# A nanobody against a peptidyl-prolyl isomerase, swap by swap

The target was a peptidyl-prolyl cis-trans isomerase from Pseudomonadota.

Target sequence: MTDSTNNAAAGDELVLPSGVKLTFKKRGTGTQKPTPNSIVEVHYEGTFLDGRVFDSSIKRNEKISFPLNRVIPAWTQALCEMVVGDRAIVFCPSDTAYGARGAGPIPGNTDLVFDVELFDIR

Starting nanobody (VHH), numbered sequentially along the chain: QVQLQESGGGLVQAGGSLRLSCTTSGFTDDNYIISWFRQAPGEEREFVGEIDWLVGRTRYADSVKGRFTISRDNAKNTFYLQMNSLKTEDTAVYYCARWELGPLPPPEEEDYDPWGQGTQVTVSS

Here is the predicted structure of the unmutated complex.
């Protein structure tokens, strides 16, 4: 049984019961993880499985903050597994994102990918 | 500083057409969706349809499908609601409103920011 906390190496995968999957690209040095009531400060980029970008915060270094109780379930689950300095590719099954309804450019029943880097927890 | 301004409302006979405009200002080049709503006197605000900035995907309420079309002109920072085959029940104040996708769930009414001030459409028989 491996330690599933902030000690996972870059390239490691973490699959959650919902099917959300984190692939860590960079590991931070902290030990504190967000809770669902935390506010996180991130850079992120959202893509379809084919790599097309539908949303991005990476516009002139502008980090963005989100309360984790006000985001899609995939984000709440994934960010609670990260520490400051982590960067992860987060695979989001559609039922943890926008479901059958979809949203804006995202059709119904569409799985998504987010590249998320965590800078601060409040 | 981010603002929406509707225009193009007016009086039209049933069966006629109108095109509403929603002009945007103060927006950055962010990923957002423009939604149209309407409100008749004494009724709750009703979703009409929406368009996204990325691929121009549209969605419409059942009551207007086939009659209304939403489009955009990015060069003019303007979104359009083309209303055809108008009926007296289309009489309402029409609003445009903005929401951002982000990692956020689809919005509740209070999540739209900003709202336009509305434009009156009156369809006479």
């Amino acid at each position: 049984m491996t330690d599933s906390t902030n000690n996972a190496a870059a390239g490691d995968e973490l699959v959650l019961p919902s099917g959300v999957k984190l692939t860590f690209k960079k590991r931070g040095t902290g030990t504190q993880k967000p809770t669902p009531n935390s506010i996180v400060e991130v850079h992120y980029e959202g893509t379809f499985l084919d790599g097309r970008v539908f949303d991005s915060s990476i516009k002139r270094n502008e980090k963005i903050s989100f309360p984790l109780n006000r985001v899609i379930p995939a984000w709440t689950q994934a960010l609670c597994e990260m520490v400051v300095g982590d960067r992860a590719i987060v695979f989001c099954p559609s039922d943890t994102a926008y479901g059958a309804r979809g949203a804006g450019p995202i059709p119904g029943n569409t799985d998504l990918v987010f590249d998320v880097e965590l800078f601060d927890i409040r | 500083q981010v603002q929406l301004q509707e225009s193009g409302g007016g009086l039209v006979q049933a069966g006629g057409s109108l095109r509403l405009s929603c002009t945007t200002s103060g927006f950055t080049d962010d990923n957002y969706i423009i939604s149209w709503f309407r409100q008749a006197p004494g009724e709750e605000r009703e979703f009409v349809g929406e368009i996204d900035w990325l691929v121009g995907r549209t969605r419409y309420a059942d009551s207007v499908k086939g009659r209304f079309t939403i489009s955009r002109d990015n060069a003019k920072n303007t979104f359009y609601l083309q209303m055809n085959s108008l009926k007296t029940e289309d009489t309402a104040v029409y609003y445009c409103a903005r929401w951002e996708l982000g990692p956020l769930p689809p919005p509740e009414e209070e999540d739209y920011d900003p709202w336009g001030q509305g434009t009156q459409v009156t369809v006479s028989s």

All the structures and outcomes described here were predicted by computation, and none was measured in an experiment.

## 1. L104I

In the binder's CDR3, L104 rested against target F66 and hydrogen-bonded through its backbone to target Y98. Carrying L104I, the binder formed a predicted interaction about as strong as that of the parent sequence, which was retained. Isoleucine kept both contacts, although binder L101 lost target A103 and binder G102 lost its bond to target D55. Either hydrophobic isomer apparently suited the aromatic ring of F66.

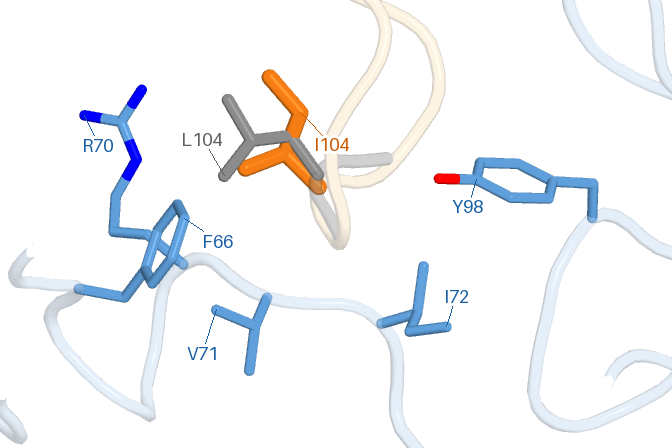
The L104I swap, old side chain in gray and new in orange, with target F66, R70, V71, I72 and Y98 in blue. Throughout, dashed lines are the polar contacts of just the one model drawn; the description keeps to bonds found in a majority of the models.

## 2. G102E

Binder G102, also in CDR3, made backbone hydrogen bonds to target D55 and Y98. Where G102E was made, predicted affinity slipped, and the swap was dropped. Glutamate preserved those bonds and reached target F66, but binder W99 and L101 both lost touch with target A103. An acid close to target D55 and an aromatic surface may have cost more than the added packing returned.

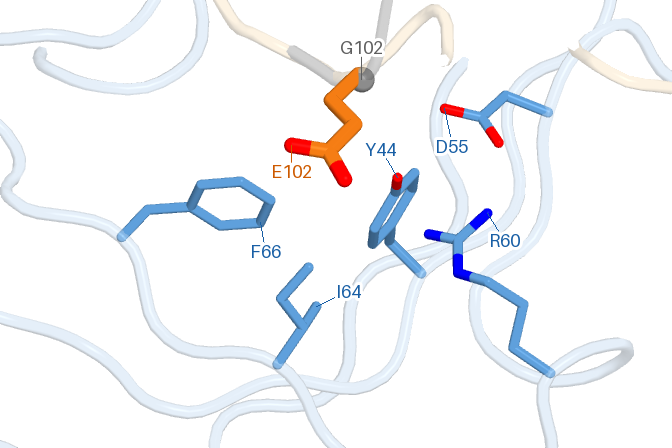
G102E among target Y44, D55, R60, I64 and F66.

## 3. E50D

This candidate shortened E50, a CDR2 residue that only grazed target R101. Computed affinity after E50D was reduced, so glutamate stayed. Aspartate held no steady contact with the target, and binder P106 came away from R101, while binder D29 gained a contact with target R60. The longer acid was probably better placed to offset the positive charge of R101.

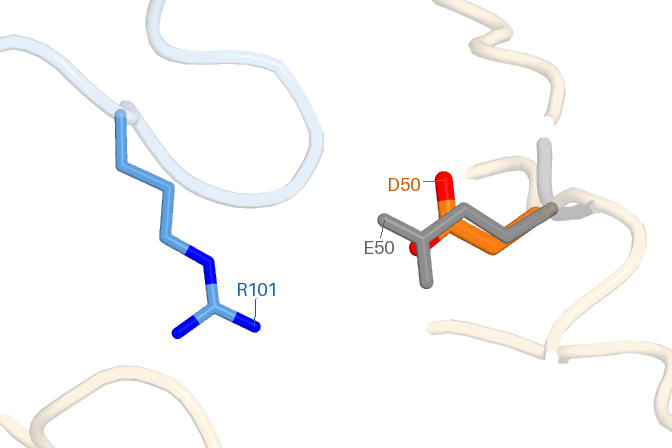
E50D, shown with target R101.

## 4. W99Q

W99 of the binder's CDR3 lay against target A103. The W99Q variant was predicted to bind far worse than the parent sequence and was set aside. Glutamine found no lasting partner on the target, and the pose shifted. Binder I33 and D52 lost their hold on the target's G104–P105 segment, while binder R59 met target G104 and binder P103 met target F114. The large indole may therefore have helped to position the surrounding binder loops.

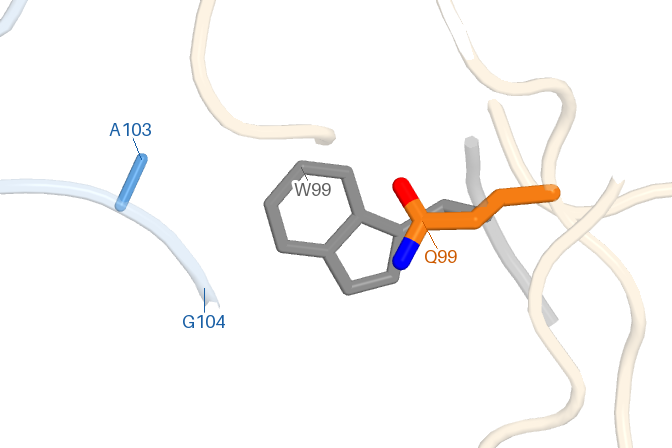
W99Q, shown with target A103 and G104.

## 5. P105W

Binder P105, in CDR3, touched only target V71. Carrying P105W, the binder formed a stronger predicted interaction, and this candidate became the parent sequence.

Tryptophan packed against target I72, Y98, R101 and A103, and its backbone hydrogen-bonded to that of target R70. Elsewhere, binder R59, P103 and L104 gained contacts with target R101, V71 and P67, respectively, while binder L54, W99 and G102 lost theirs with target F54, A103 and D55. The broad ring probably outweighed these losses by bridging target surfaces that proline could not span. Unlike proline, tryptophan also has a backbone NH available for hydrogen bonding.

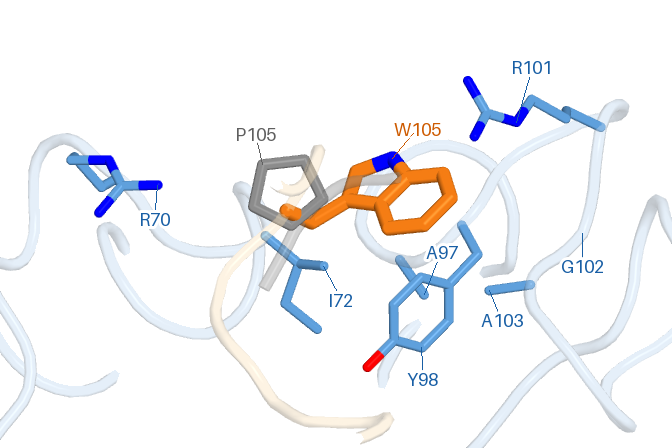
Binder swap P105W with target R70, I72, Y98, R101 and A103.

## 6. I33L

I33 in the binder's CDR1 sat against target G104. Where I33L was made, modelled affinity fell sharply, and isoleucine was kept. Leucine still touched G104, but binder R57 lost a hydrogen bond to the backbone of target I106. Moving the side-chain branch may have disturbed the neighbouring CDR2, though the contacts do not fully explain so large an effect.

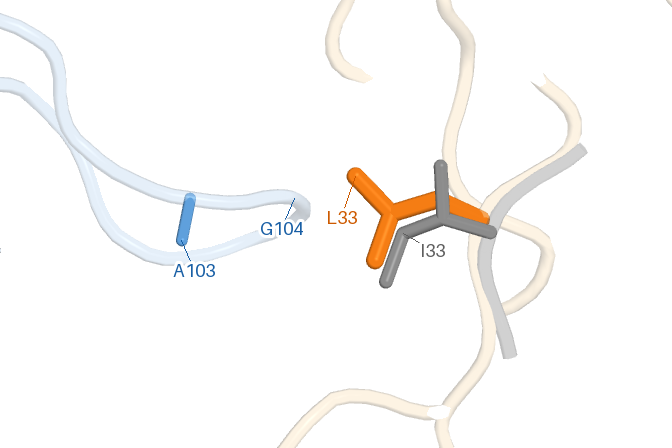
I33L beside target A103 and G104.

## 7. L104V

In the current parent sequence, binder L104 touched target F66, P67 and R70. Predicted affinity after L104V was essentially unchanged, and the swap was not carried forward. Valine kept F66 and R70 but fell short of P67, while binder R57 gained a hydrogen bond to the backbone of target R101. Together with L104I, this suggested a position tolerant of differently shaped aliphatic side chains.

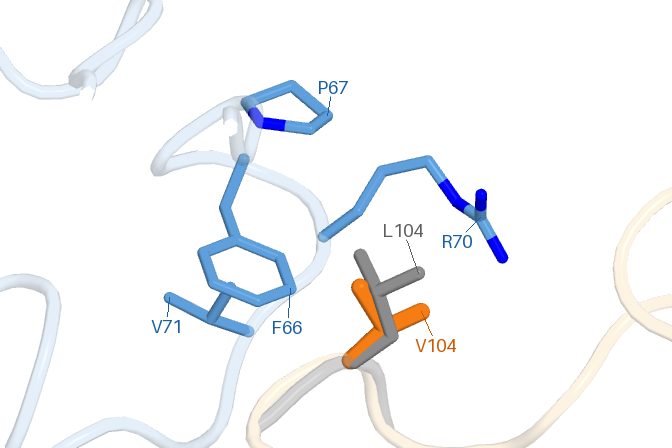
L104V with target F66, P67, R70 and V71.

## 8. R57D

R57 of the binder's CDR2 hydrogen-bonded to the backbone of target G104 and I106 and lay along target P105 and P107. The R57D variant was expected to bind far worse and was discarded. Aspartate merely brushed target P105, and binder R59 lost target R101, although binder E50 gained a bond to the target G104 backbone. Arginine's reach and its ability to donate hydrogen bonds to backbone carbonyls probably mattered, since aspartate offers neither.

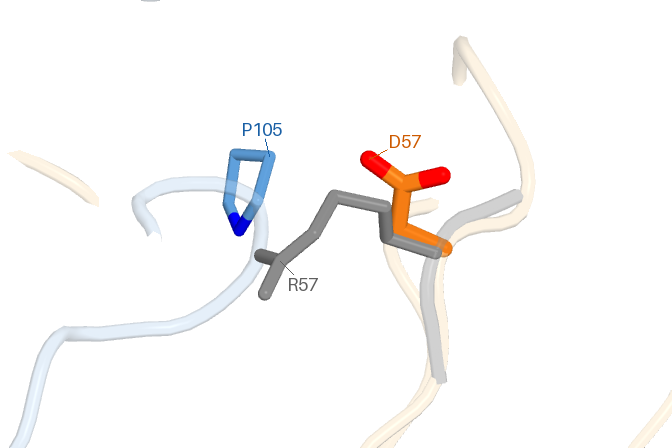
R57D near target P105, with the old binder superimposed on the new pose.

## 9. E108Y

Binder E108, in CDR3, both leaned on target R70 and formed a salt bridge with it. Carrying E108Y, the binder roughly matched the parent sequence in predicted strength and did not replace it. Tyrosine still lay against R70, but the salt bridge was gone, as was that from binder E110. The ring's packing and a new bond from the backbone of binder P106 to R70 may have made up for the lost charge pairing.

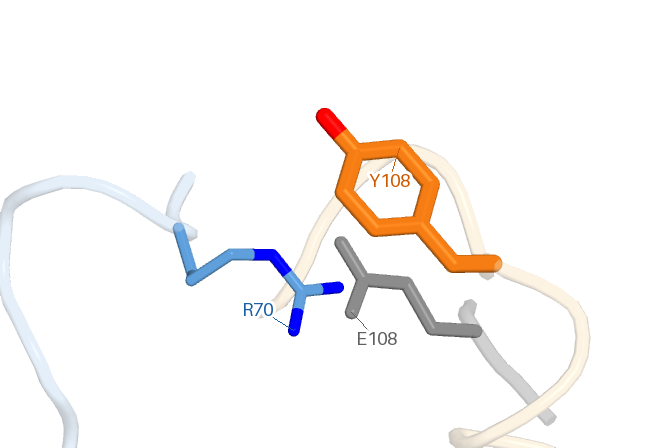
E108Y beside target R70.

## 10. W105V

Binder W105 spanned target I72, Y98, R101 and A103 and shared a backbone hydrogen bond with target R70. Where W105V was made, computed affinity declined, so tryptophan remained. Valine kept the backbone bond but touched only target R70 and V71. Binder G102 and L104 regained bonds to target D55 and Y98, respectively, while L104 lost target P67 and binder E108 lost its salt bridge. Tryptophan's advantage over valine thus seemed to lie in the surface its ring covered.

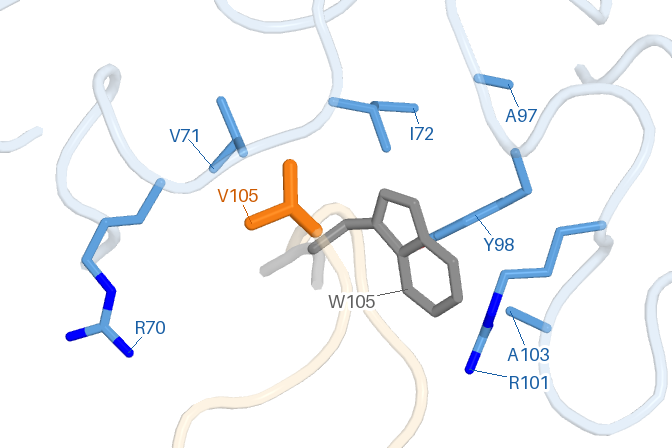
W105V with target R70, V71, I72, Y98, R101 and A103.

## 11. D52L

D52 in the binder's CDR2 fitted against target G104 and P105. Predicted affinity after D52L was greatly reduced, and the candidate was rejected. The complex could not be modelled with confidence, leaving no contacts to interpret. A bulkier, nonpolar side chain might have crowded the target loop or removed polar support within CDR2.

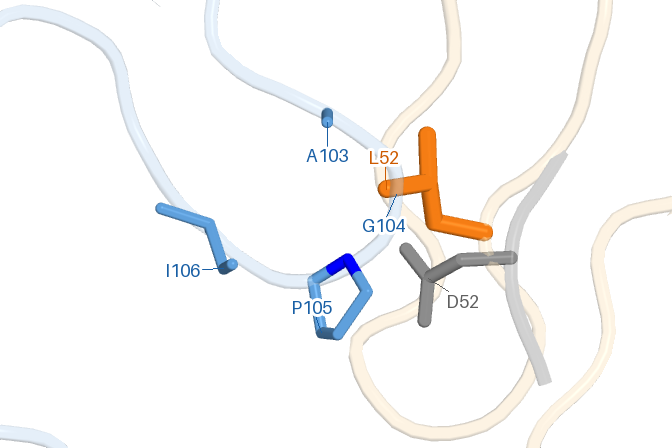
The D52L variant placed on the earlier design's pose, with target A103, G104, P105 and I106.

## 12. L54R

Binder L54, also in CDR2, was by now in contact only with target P105. The L54R variant was predicted to bind better and became the parent sequence. Arginine gave up that contact and hydrogen-bonded to the backbone of target V53, with no changes elsewhere in the interface. A long hydrogen-bond donor probably gained more from the target's main chain than leucine had from its limited packing.

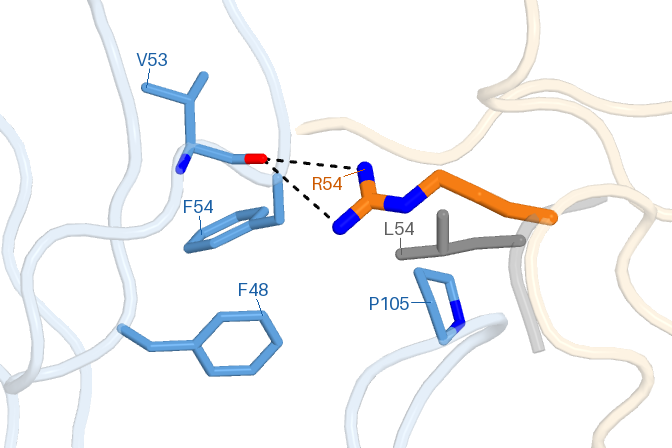
L54R with target F48, V53, F54 and P105.

## 13. P103S

P103 of the binder's CDR3 nestled among target Y44, F66, V71 and W75, its backbone hydrogen-bonded to that of target I72. Carrying P103S, the binder formed a far weaker predicted interaction, and proline was retained. No reliable placement emerged for the variant. Small, polar serine was presumably a poor filler for this largely aromatic pocket, and it would also have left the loop more flexible.

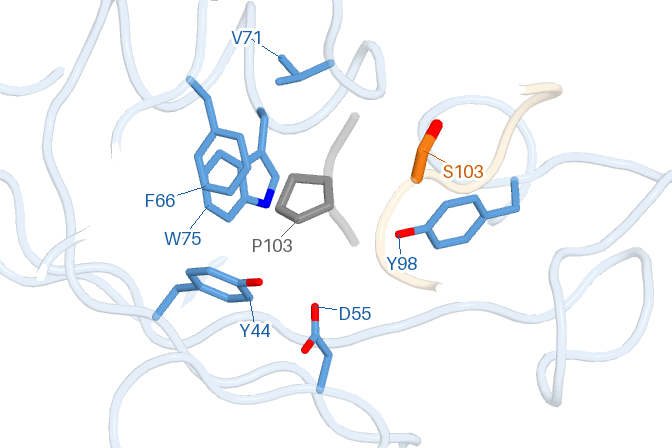
The P103S variant placed on the earlier design's pose, with target Y44, D55, F66, V71, W75 and Y98.

## 14. P106T

Binder P106, further along CDR3, made only glancing contact with target R70 and R101. Where P106T was made, predicted affinity dropped steeply, and the parent sequence stood. The variant's position on the target was uncertain, and the loss of such light contacts would hardly explain the result. Proline may instead have held the loop in shape next to binder W105.

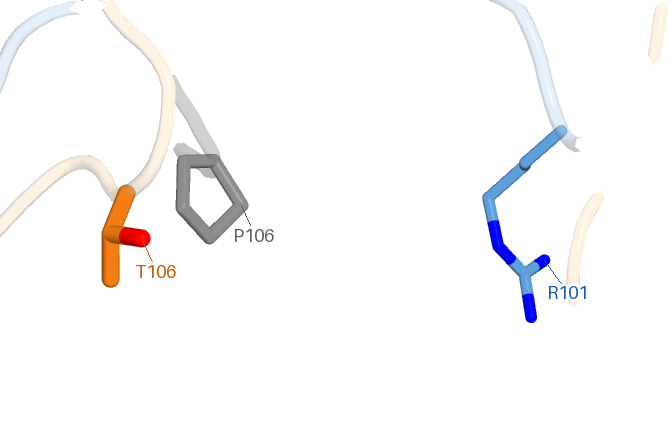
P106T, shown with target R101.

## 15. D52T

This candidate put threonine in place of binder D52, which still rested on target G104 and P105. Modelled affinity after D52T was much reduced, and aspartate stayed. Threonine kept both contacts, while binder R57 lost target P107 and binder E100 gained a salt bridge to target R60. These changes do not readily account for the size of the loss. Since leucine also fared badly, aspartate's charge or shape may have been important for organizing CDR2.

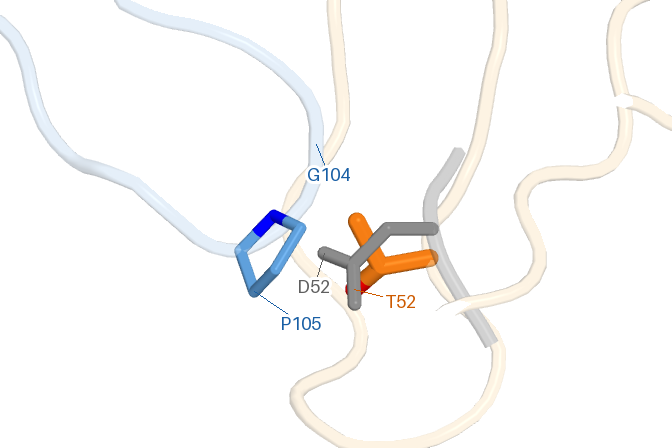
D52T beside target G104 and P105.

## The resulting design and the target's preferences

The best design carried P105W and L54R and was predicted, with a confidently modelled interface, to bind far better than the starting nanobody.

Final sequence: QVQLQESGGGLVQAGGSLRLSCTTSGFTDDNYIISWFRQAPGEEREFVGEIDWRVGRTRYADSVKGRFTISRDNAKNTFYLQMNSLKTEDTAVYYCARWELGPLWPPEEEDYDPWGQGTQVTVSS

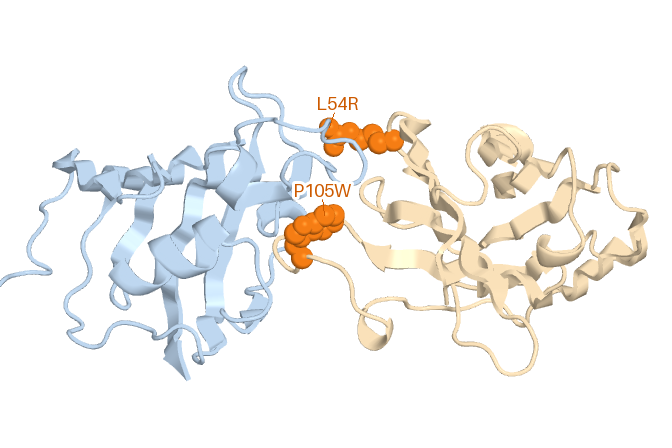
The whole final complex, with the target in pale blue, the binder in pale orange and the side chains from L54R and P105W as orange spheres.

The predictions favored a hydrophobic centre supplied by CDR3. Proline at binder position 103 filled the pocket of target Y44, F66, V71 and W75, and tryptophan at 105 covered target I72, Y98, R101 and A103. Glycine was preferred to glutamate at binder 102, whereas 104 accepted leucine, isoleucine or valine. Binder L101 added packing around target Y98 but was never varied.

Around this centre, the predictions favored long hydrogen-bond donors facing the target's backbone: binder R54 at target V53, and binder R57 along the target's R101–P107 loop. Acids met the target's arginines, with binder E50 reaching R101 and binder E108, E110 and D111 gathering at R70, although tyrosine served about equally at 108.

The predictions argued against shortening binder E50, making 57 acidic, putting serine at 103 or shrinking W105. They also favored keeping binder I33, D52, W99 and P106. These residues touched the target modestly or not at all in the final complex, yet every replacement tried was very costly, probably because they shaped the loops that did the binding.